Substitutions in a nanobody designed against serine O-acetyltransferase

The target was serine O-acetyltransferase from Micrococcales: MSEPRFSPTSARPRSLVTFIFQDQCETGAPPSSLLKALVRSVFSVRHTAVTLFRLAQAIGPCAPPLASLLKQFNHVVTGADLAWRCKVGPGLVLHHPTGVVWGPGIILGARCRVQQGVTIGGKGGSDEDGSPRIGANVILGAGSRVLGAIEIGDDCIVGANAVVLSDVPSGRTAVGIPARVLNPRASEGV

The starting nanobody, numbered sequentially like the target, was: QVQLVETGGGLVQAGGSLRLSCVASGGTSSILSMGWFRQAPGKERDFVAGIYIKDGDAYYQDSVKGRFTISRDNAKNTVYLQMNSLKPEDTAVYYCKATVTTSSSGTDYAGVWGRGTLVTVSS

Folding the sequences together gives this model.
């Protein structure tokens, strides 16, 4: 008799504190306490941006206008313009929050790394099929654009300044304007 | 400069098991994550499983959940794929991939691939 023991931890509801800890674990040593995590959130702008985003998500269902004010505050103090009506997995890293923008309805998987100046959004953003869906462990290079109702698979790299308008299969690298998916490269000798 | 070498492929009966190994060398401190992909003849390379090097968190394609397990031995710079309950549709060349930083600032990234190891599952 087999039980699927390979992903047991993702079934639990996540609290704000759990998200903050999981996000900060991705940029250095895990914070040793809630106080240390909060100090990092005050004194490091990339942690400020992510913590304020998580707070806005936590309060949004109960108090949408307050979540929207928090989004605006985050934008003013960190330069990141992050809609809270979206799904973003744990372990989010904004290396430099300046100019990061994402719209409502996006899906961003666990352990994604987002560089400065990245835009993720739907064209118009008007219905449930209009926003990008991005997998786990995706790296979005500085200044890249991921636009429209497209899917980016797990473990992808989007190159700096790429404009991604089409799906990217898992494990692939997309570069250019408009982005093209590069052929995989072998690392062993030819 | 990261190099990846896969081992452990071979022929196995349906229902059997195999364990693949991927040994990383050269600049291994730059590795953010490692994973396994597979390519059946005439198909595109598909994601199978991946693991974050820092904390060992693993993630899987839905079709292999419960059957495959990815793990890492940090001391040996090695990632394993334990494949159980193998099916003929698992037949493919299995590739190891590493996502690495390419700059000292840690803001540039690239994917590095191994040369692959063949897994054949006979019915």
């Amino acid at each position: 008799m087999s039980e699927p023991r390979f992903s047991p931890t993702s079934a639990r509801p996540r609290s704000l504190v759990t998200f903050i800890f999981q996000d900060q674990c991705e940029t250095g040593a895990p914070p040793s306490s809630l106080l240390k995590a909060l100090v990092r959130s005050v004194f490091s702008v990339r942690h400020t941006a992510v913590t304020l985003f998580r707070l806005a998500q936590a309060i949004g269902p109960c108090a949408p206008p307050l979540a929207s004010l928090l989004k605006q505050f985050n934008h003013v103090v960190t330069g990141a313009d992050l809609a809270w009506r979206c799904k973003v997995g744990p372990g989010l890293v904004l290396h430099h929050p300046t100019g990061v923008v994402w719209g409502p309805g996006i899906i961003l998987g666990a352990r994604c790394r987002v560089q400065q100046g990245v835009t993720i959004g739907g064209k118009g953003g008007s219905d449930e099929d209009g926003s990008p869906r991005i997998g786990a462990n995706v790296i979005l290079g500085a200044g890249s654009r991921v636009l429209g109702a497209i899917e980016i698979g797990d473990d992808c790299i989007v190159g700096a300044n790429a404009v991604v308008l089409s799906d990217v299969p898992s494990g692939r690298t997309a570069v250019g304007i408009p982005a093209r998916v590069l052929n995989p490269r072998a690392s062993e000798g030819v | 400069q990261v190099q990846l070498v896969e081992t452990g492929g071979g022929l196995v009966q349906a229902g059997g098991s195999l364990r693949l190994s991927c040994v990383a060398s050269g600049g291994t401190s730059s590795i953010l994550s490692m994973g396994w992909f597979r390519q059946a003849p005439g198909k595109e390379r598909d994601f199978v499983a991946g693991i974050y090097i820092k904390d060992g968190d693993a993630y899987y394609q839905d079709s292999v959940k419960g059957r495959f397990t990815i793990s890492r031995d940090n001391a040996k710079n090695t990632v394993y794929l334990q494949m159980n309950s193998l099916k003929p549709e698992d037949t493919a060349v299995y590739y190891c991939k590493a996502t690495v930083t390419t700059s000292s600032s840690g803001t540039d990234y690239a994917g590095v691939w191994g040369r692959g190891t063949l897994v054949t599952v006979s019915s």

Every structure and binding outcome described here was predicted by computation, not measured.

Mutant 1. For the Y59R variant, predicted affinity rose relative to the starting design. In the binder's CDR2, Tyr59 had rested against the target's Asn137 and hydrogen-bonded to it. Arg59 instead lay against target Ala136 and Asp154, forming a salt bridge with the aspartate. This charge pairing probably outweighed both the lost hydrogen bond and the nearness of the target's positive Arg111. The mutant became the running best.

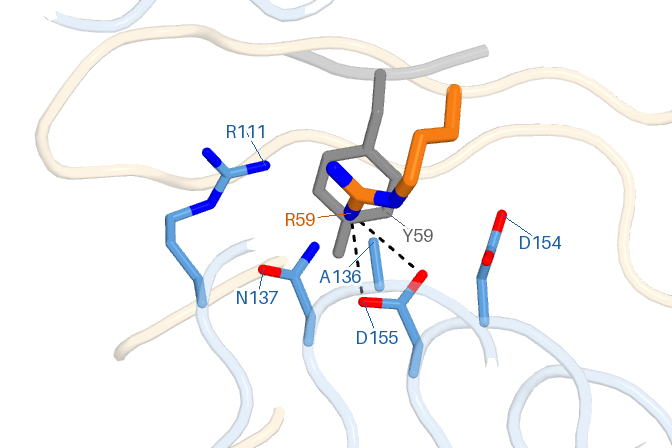
Y59R beside target Arg111, Asn137 and Asp154, with the old side chain gray, the new one orange and target residues blue. In every panel, a dashed line is a polar contact in that particular model; a bond that most other predictions lack is treated as absent in the text.

Mutant 2. With L32D, D55G, D57E and G106Q in place, modelled binding was far weaker than for the running best. No reliable complex emerged. Previously, Leu32 of CDR1 had leaned on the target's Arg113, Asp55 and Asp57 of CDR2 had formed salt bridges with target Arg111, and Gly106 of CDR3 had grazed target His95. Disturbing the acidic pair or putting a charge in place of the leucine could have been costly, but the effects could not be separated. All four substitutions were discarded.

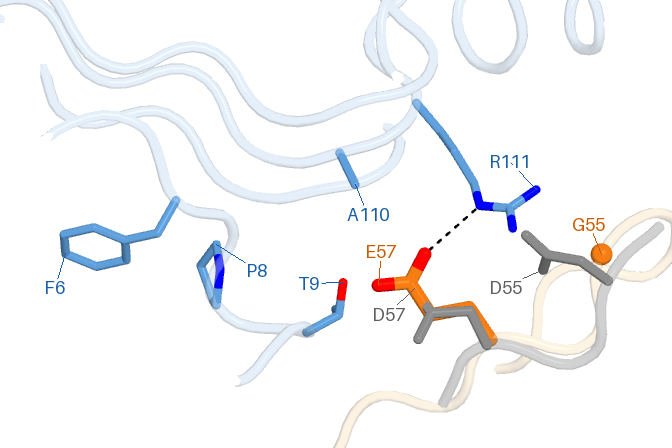
D57E and D55G near target Ala110 and Arg111.

Mutant 3. The computed verdict on K97R, T101E, S105T and T107R, all in CDR3, was improved binding. The binder's Lys97 had hydrogen-bonded to the backbone of target Gly171, and Arg97 reached that of Asp155 as well, as suits a guanidinium group with several donors. Arg107 kept the threonine's contact with target His95 and its backbone hydrogen bond to Gln115. Positions 101 and 105 made no lasting contact before or after, while binder Tyr52 gained contact with target Asn137. Arg97 was a plausible contributor, although it was not tested alone. All four were carried forward.

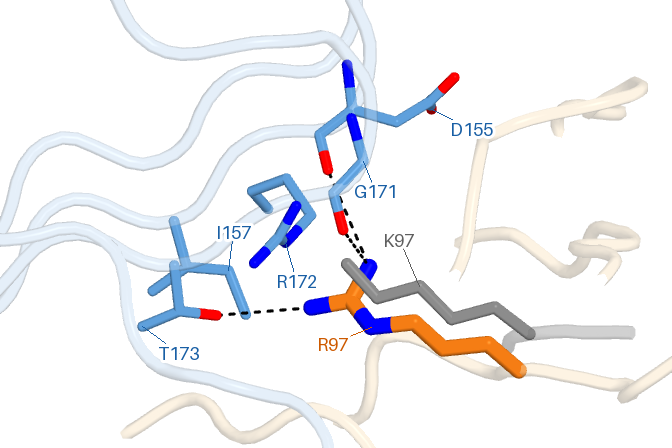
K97R with target Asp155, Gly171 and Thr173.

Mutant 4. When the binder received S30G and S33T in CDR1, it was predicted to bind more strongly. Position 30 had no persistent contact in either form. Ser33 had only brushed the target's Asp155, whereas Thr33 settled against Asn137, perhaps helped by its extra methyl group. The gain came despite the loss of a salt bridge between binder Glu44 and target Arg172, and it belonged to the pair of substitutions. Both joined the running best.

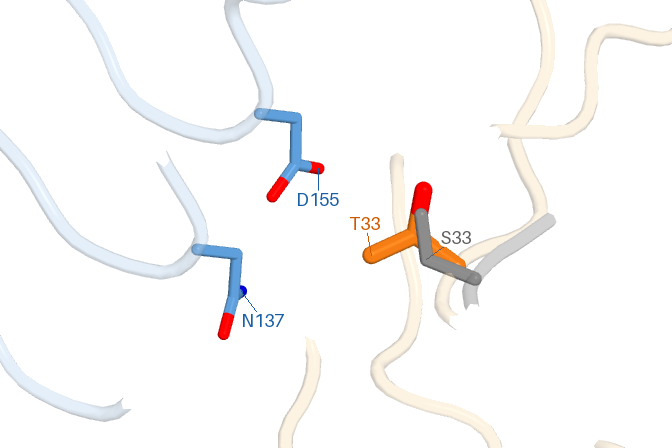
S33T with target Asn137 and Asp155.

Mutant 5. The complex formed by the binder bearing R59N and Y109S was predicted to be much looser than with the running best. The mutant had no dependable placement and was set aside. Arg59 had by now been pairing with both Asp154 and Asp155 of the target, which neutral asparagine could not do through charge. Tyr109 of CDR3 had lain against target Arg113 and Ile139, hydrogen-bonded to His95 and made a backbone-to-backbone hydrogen bond with Val190. Either loss might have explained the result.

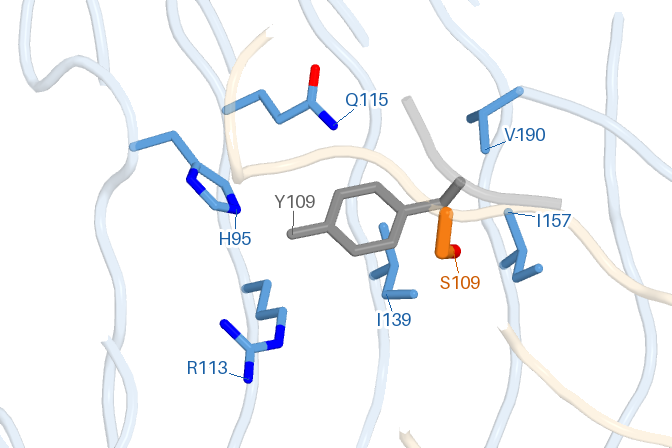
Y109S, laid onto the earlier pose, among target His95, Arg113, Ile139 and Val190.

Mutant 6. For the variant with D55N, D57F, R107Q and Y109L, expected affinity fell sharply. Its position on the target was unresolved. The substitutions removed both binder charges paired with target Arg111, replaced the arginine lying against target His96, and exchanged Tyr109 for a side chain with neither ring nor hydroxyl. With so many contacts altered, no single cause could be assigned, and the running best stood.

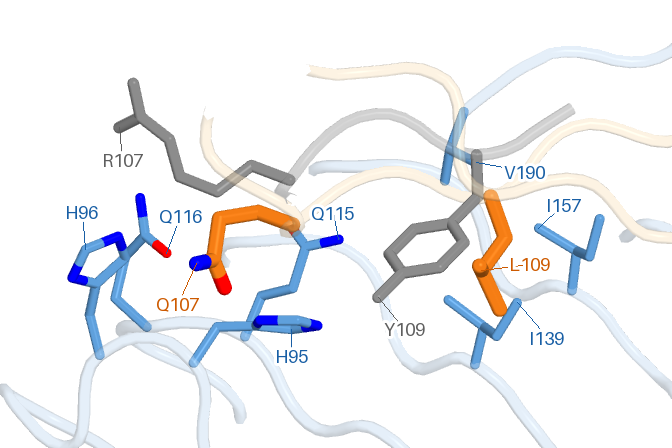
Y109L and R107Q, laid onto the earlier pose, near target His95, His96, Gln115 and Ile139.

Mutant 7. With D57Y and Y109W in place, predicted binding was far weaker than for the running best. Binder Tyr57 still touched target Arg111 but could not form the aspartate's salt bridge. Trp109 contacted target Arg113, Ile139 and also Ile157, yet lost the hydrogen bonds to His95 and Val190. Elsewhere, binder Leu32 gained contact with Ile139, Asp55 came near the like-charged target Glu26, and Arg107 left target His96. Added nonpolar contact apparently did not repay the lost polar bonds. Neither substitution was kept.

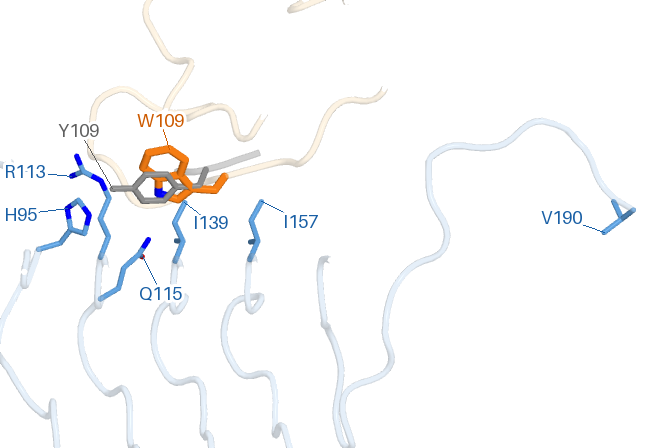
Y109W with target His95, Arg113, Ile139, Ile157 and Val190.

Mutant 8. The computed verdict on Y109E alone was greatly reduced binding. No trustworthy binding arrangement was found. Glutamate might have seemed a good partner for the target's Arg113, but the tyrosine had also covered nonpolar Ile139 and hydrogen-bonded to His95. A carboxylate was probably a poor replacement for a ring on this partly hydrophobic surface. Tyr109 was retained.

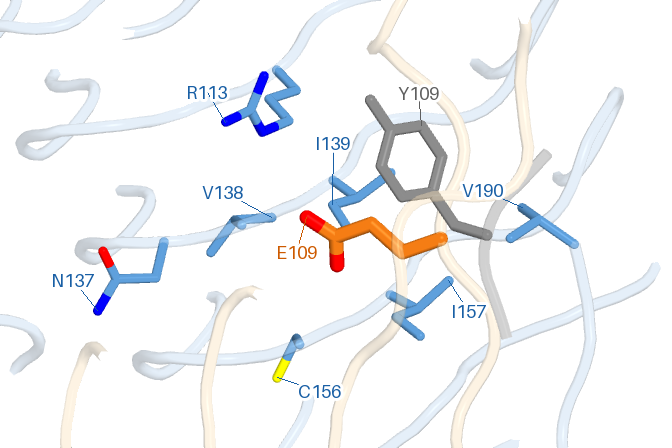
Y109E, laid onto the earlier pose, near target Arg113, Ile139 and Ile157.

Mutant 9. When the binder received L32K, T33S, Y52R and G111M, it was predicted to bind far less strongly. The complex could not be modelled with confidence. Tyr52 of CDR2 had hydrogen-bonded to target Glu26 and nestled against it, Arg111 and Asn137. The binder's Gly111, in CDR3, had shared a backbone hydrogen bond with target Glu188. Lys32 and Arg52 may have been repelled by target Arg113 and Arg111, respectively, but Thr33 and Gly111 were lost at the same time. The whole set was dropped.

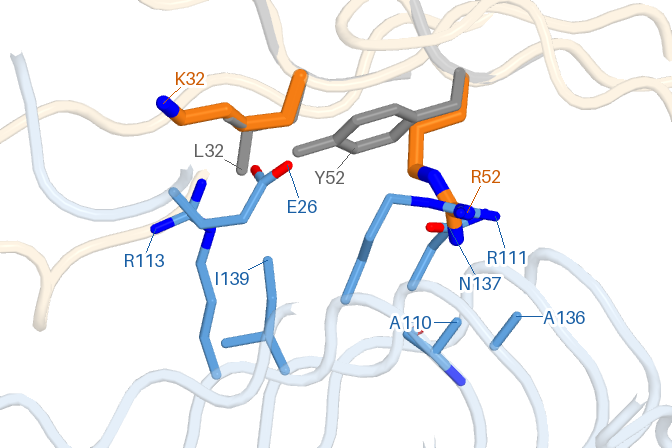
Y52R and L32K, laid onto the earlier pose, near target Glu26, Arg111 and Arg113.

Mutant 10. The modelled complex with the binder bearing K54R was about as tight as with the running best. Lys54 of CDR2 had hydrogen-bonded to the backbone of target Cys25, whereas Arg54 formed a salt bridge with neighboring Glu26. One polar interaction seemed to have been traded for another of similar value. The running best kept its lysine.

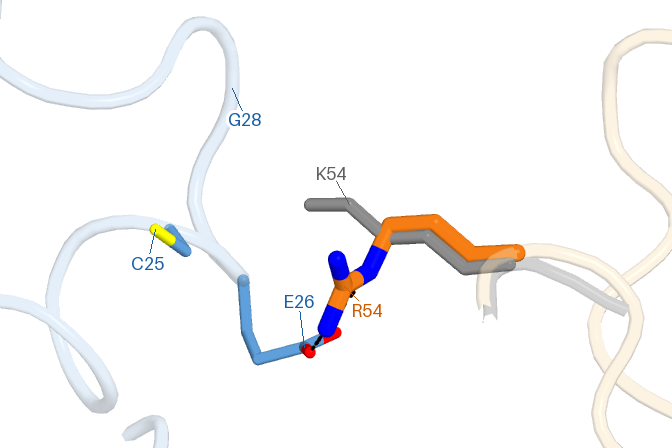
K54R with target Cys25, Glu26 and Gly28.

Mutant 11. For the L32Y variant, predicted affinity fell relative to the running best. Leu32 had contacted only target Arg113. Tyr32 added Asn137 and Ile139 and hydrogen-bonded to the backbone of Arg111, while binder Tyr109 gained a hydrogen bond to Arg113. However, binder Asp55 lost its salt bridge to Arg111, and Arg107 lost contact with target His96. The larger ring may have improved its own fit at the expense of interactions elsewhere. Leu32 stayed.

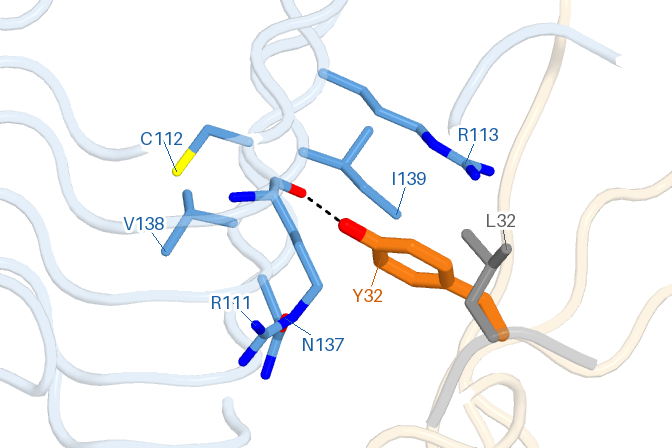
L32Y with target Arg111, Arg113, Asn137 and Ile139.

Mutant 12. With Y52D in place, computed binding was far weaker than for the running best. Asp52 made a salt bridge with target Arg111 but gave up the tyrosine's hydrogen bond to Glu26 and its contact with Asn137. Both Asp52 and binder Asp55 now sat close to the negative Glu26. A site flanked by opposite charges evidently suited a neutral, hydrogen-bonding ring better than another acid, and the substitution was rejected.

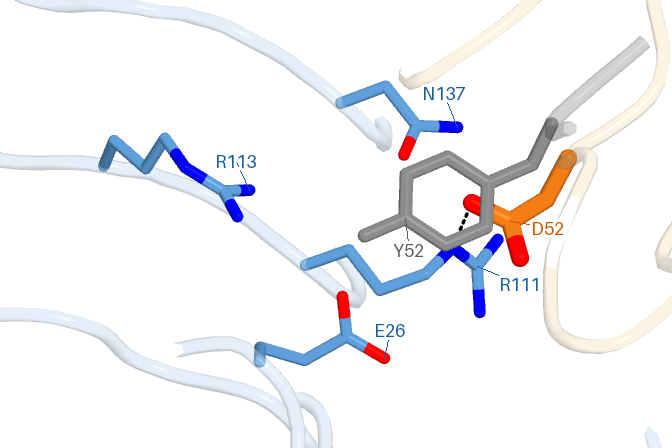
Y52D with target Glu26, Arg111 and Asn137.

Mutant 13. The predicted verdict on Y109E together with G111Q was greatly reduced binding. The binder shifted on the target, and Glu109 made no lasting contact. Binder Gln111 met target Ile157 and Thr173 in place of the backbone bond to Glu188. Binder Glu44 and Glu101 formed salt bridges with target Arg172 and Arg113, respectively, but Thr99 left target Ile157 and Arg107 left His96 and Gln115. The new contacts did not appear to offset the loss of the tyrosine, already costly in mutant 8. The running best was unchanged.

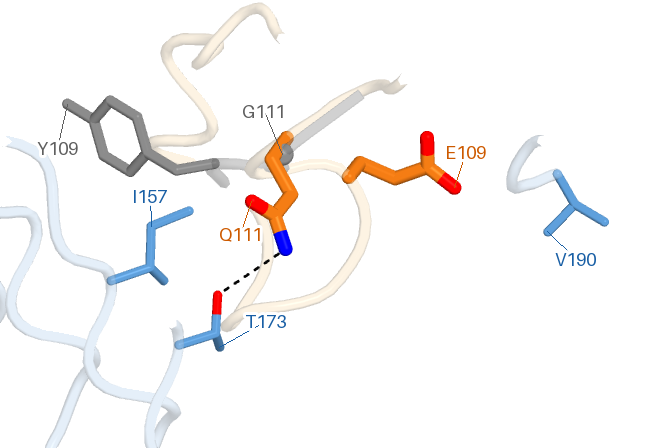
Y109E and G111Q near target Ile157, Thr173 and Val190, with the old binder laid onto the new pose.

Mutant 14. When the binder received Y109S alone, it was expected to bind far less strongly. No well-defined complex resulted. Serine retained a hydroxyl but was presumably too short to reach target His95 while covering Arg113 and Ile139. This substitution was thus sufficient for a loss like that of mutant 5, and it was not adopted.

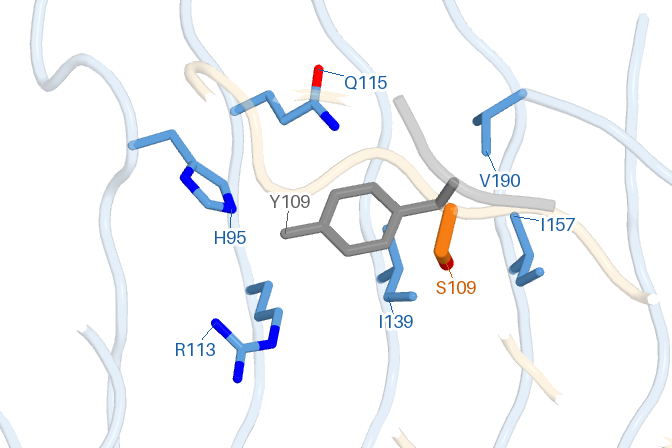
Y109S, laid onto the earlier pose, beside target His95, Arg113 and Ile139.

Mutant 15. The complex with the binder bearing R59G was predicted to be looser than with the running best. Without a side chain, position 59 lost its salt bridges to target Asp154 and Asp155. The binder shifted, leaving Gly59 only skimming target Arg5 and Phe6. Together with mutant 1, this suggested that the arginine helped hold the binder at the acidic patch. Arg59 was retained.

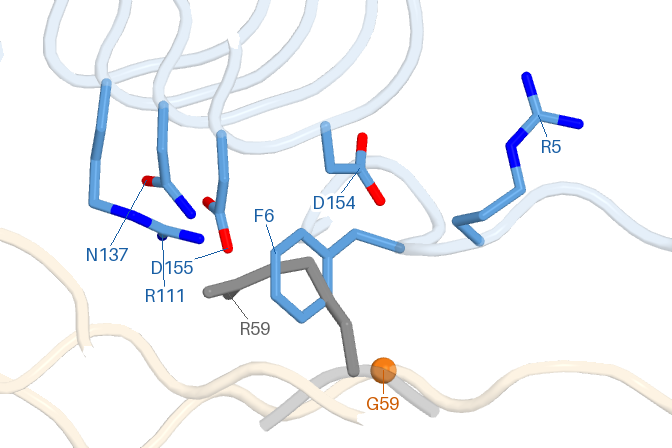
R59G with target Arg5, Phe6, Asp154 and Asp155.

The best design overall was mutant 4, carrying S30G, S33T, Y59R, K97R, T101E, S105T and T107R. It was predicted to bind far better than the starting nanobody, although its modelled interface was only moderately certain.

Its sequence was: QVQLVETGGGLVQAGGSLRLSCVASGGTSGILTMGWFRQAPGKERDFVAGIYIKDGDARYQDSVKGRFTISRDNAKNTVYLQMNSLKPEDTAVYYCRATVETSSTGRDYAGVWGRGTLVTVSS

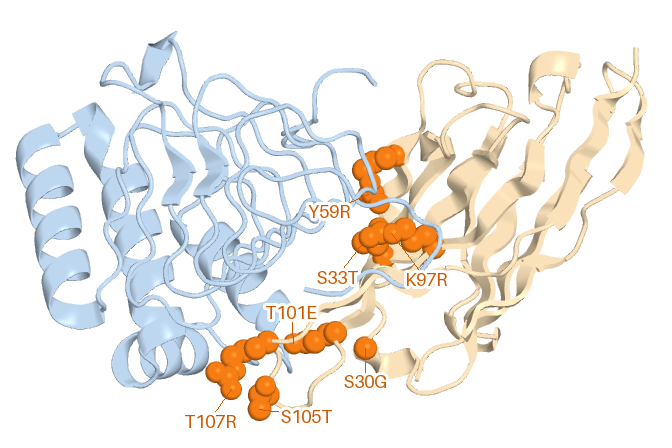
The final complex, with the target pale blue, the binder pale orange and the side chains that differ from the start as orange spheres.

On this target, the predictions favored tyrosine at binder position 109, spanning target His95, Arg113 and Ile139, and at 52, between Glu26 and Arg111. They favored arginine at 59 against Asp154 and Asp155, leucine over tyrosine at 32, and either lysine or arginine at 54. With support only from combined substitutions, they also favored aspartates at 55 and 57 facing target Arg111, threonine at 33 against Asn137, and arginine at 97, which in the final model bonded to Asp155, Gly171, Thr173 and Glu188. Binder framework residues Phe37, Phe47, Arg45 and Trp113 contacted target Ser170, Gly171 and Pro184 but were never varied. The predictions argued against small or acidic residues at 109, an acid at 52, removal of the side chain at 59, and larger rings that gained local contact while established polar bonds were lost.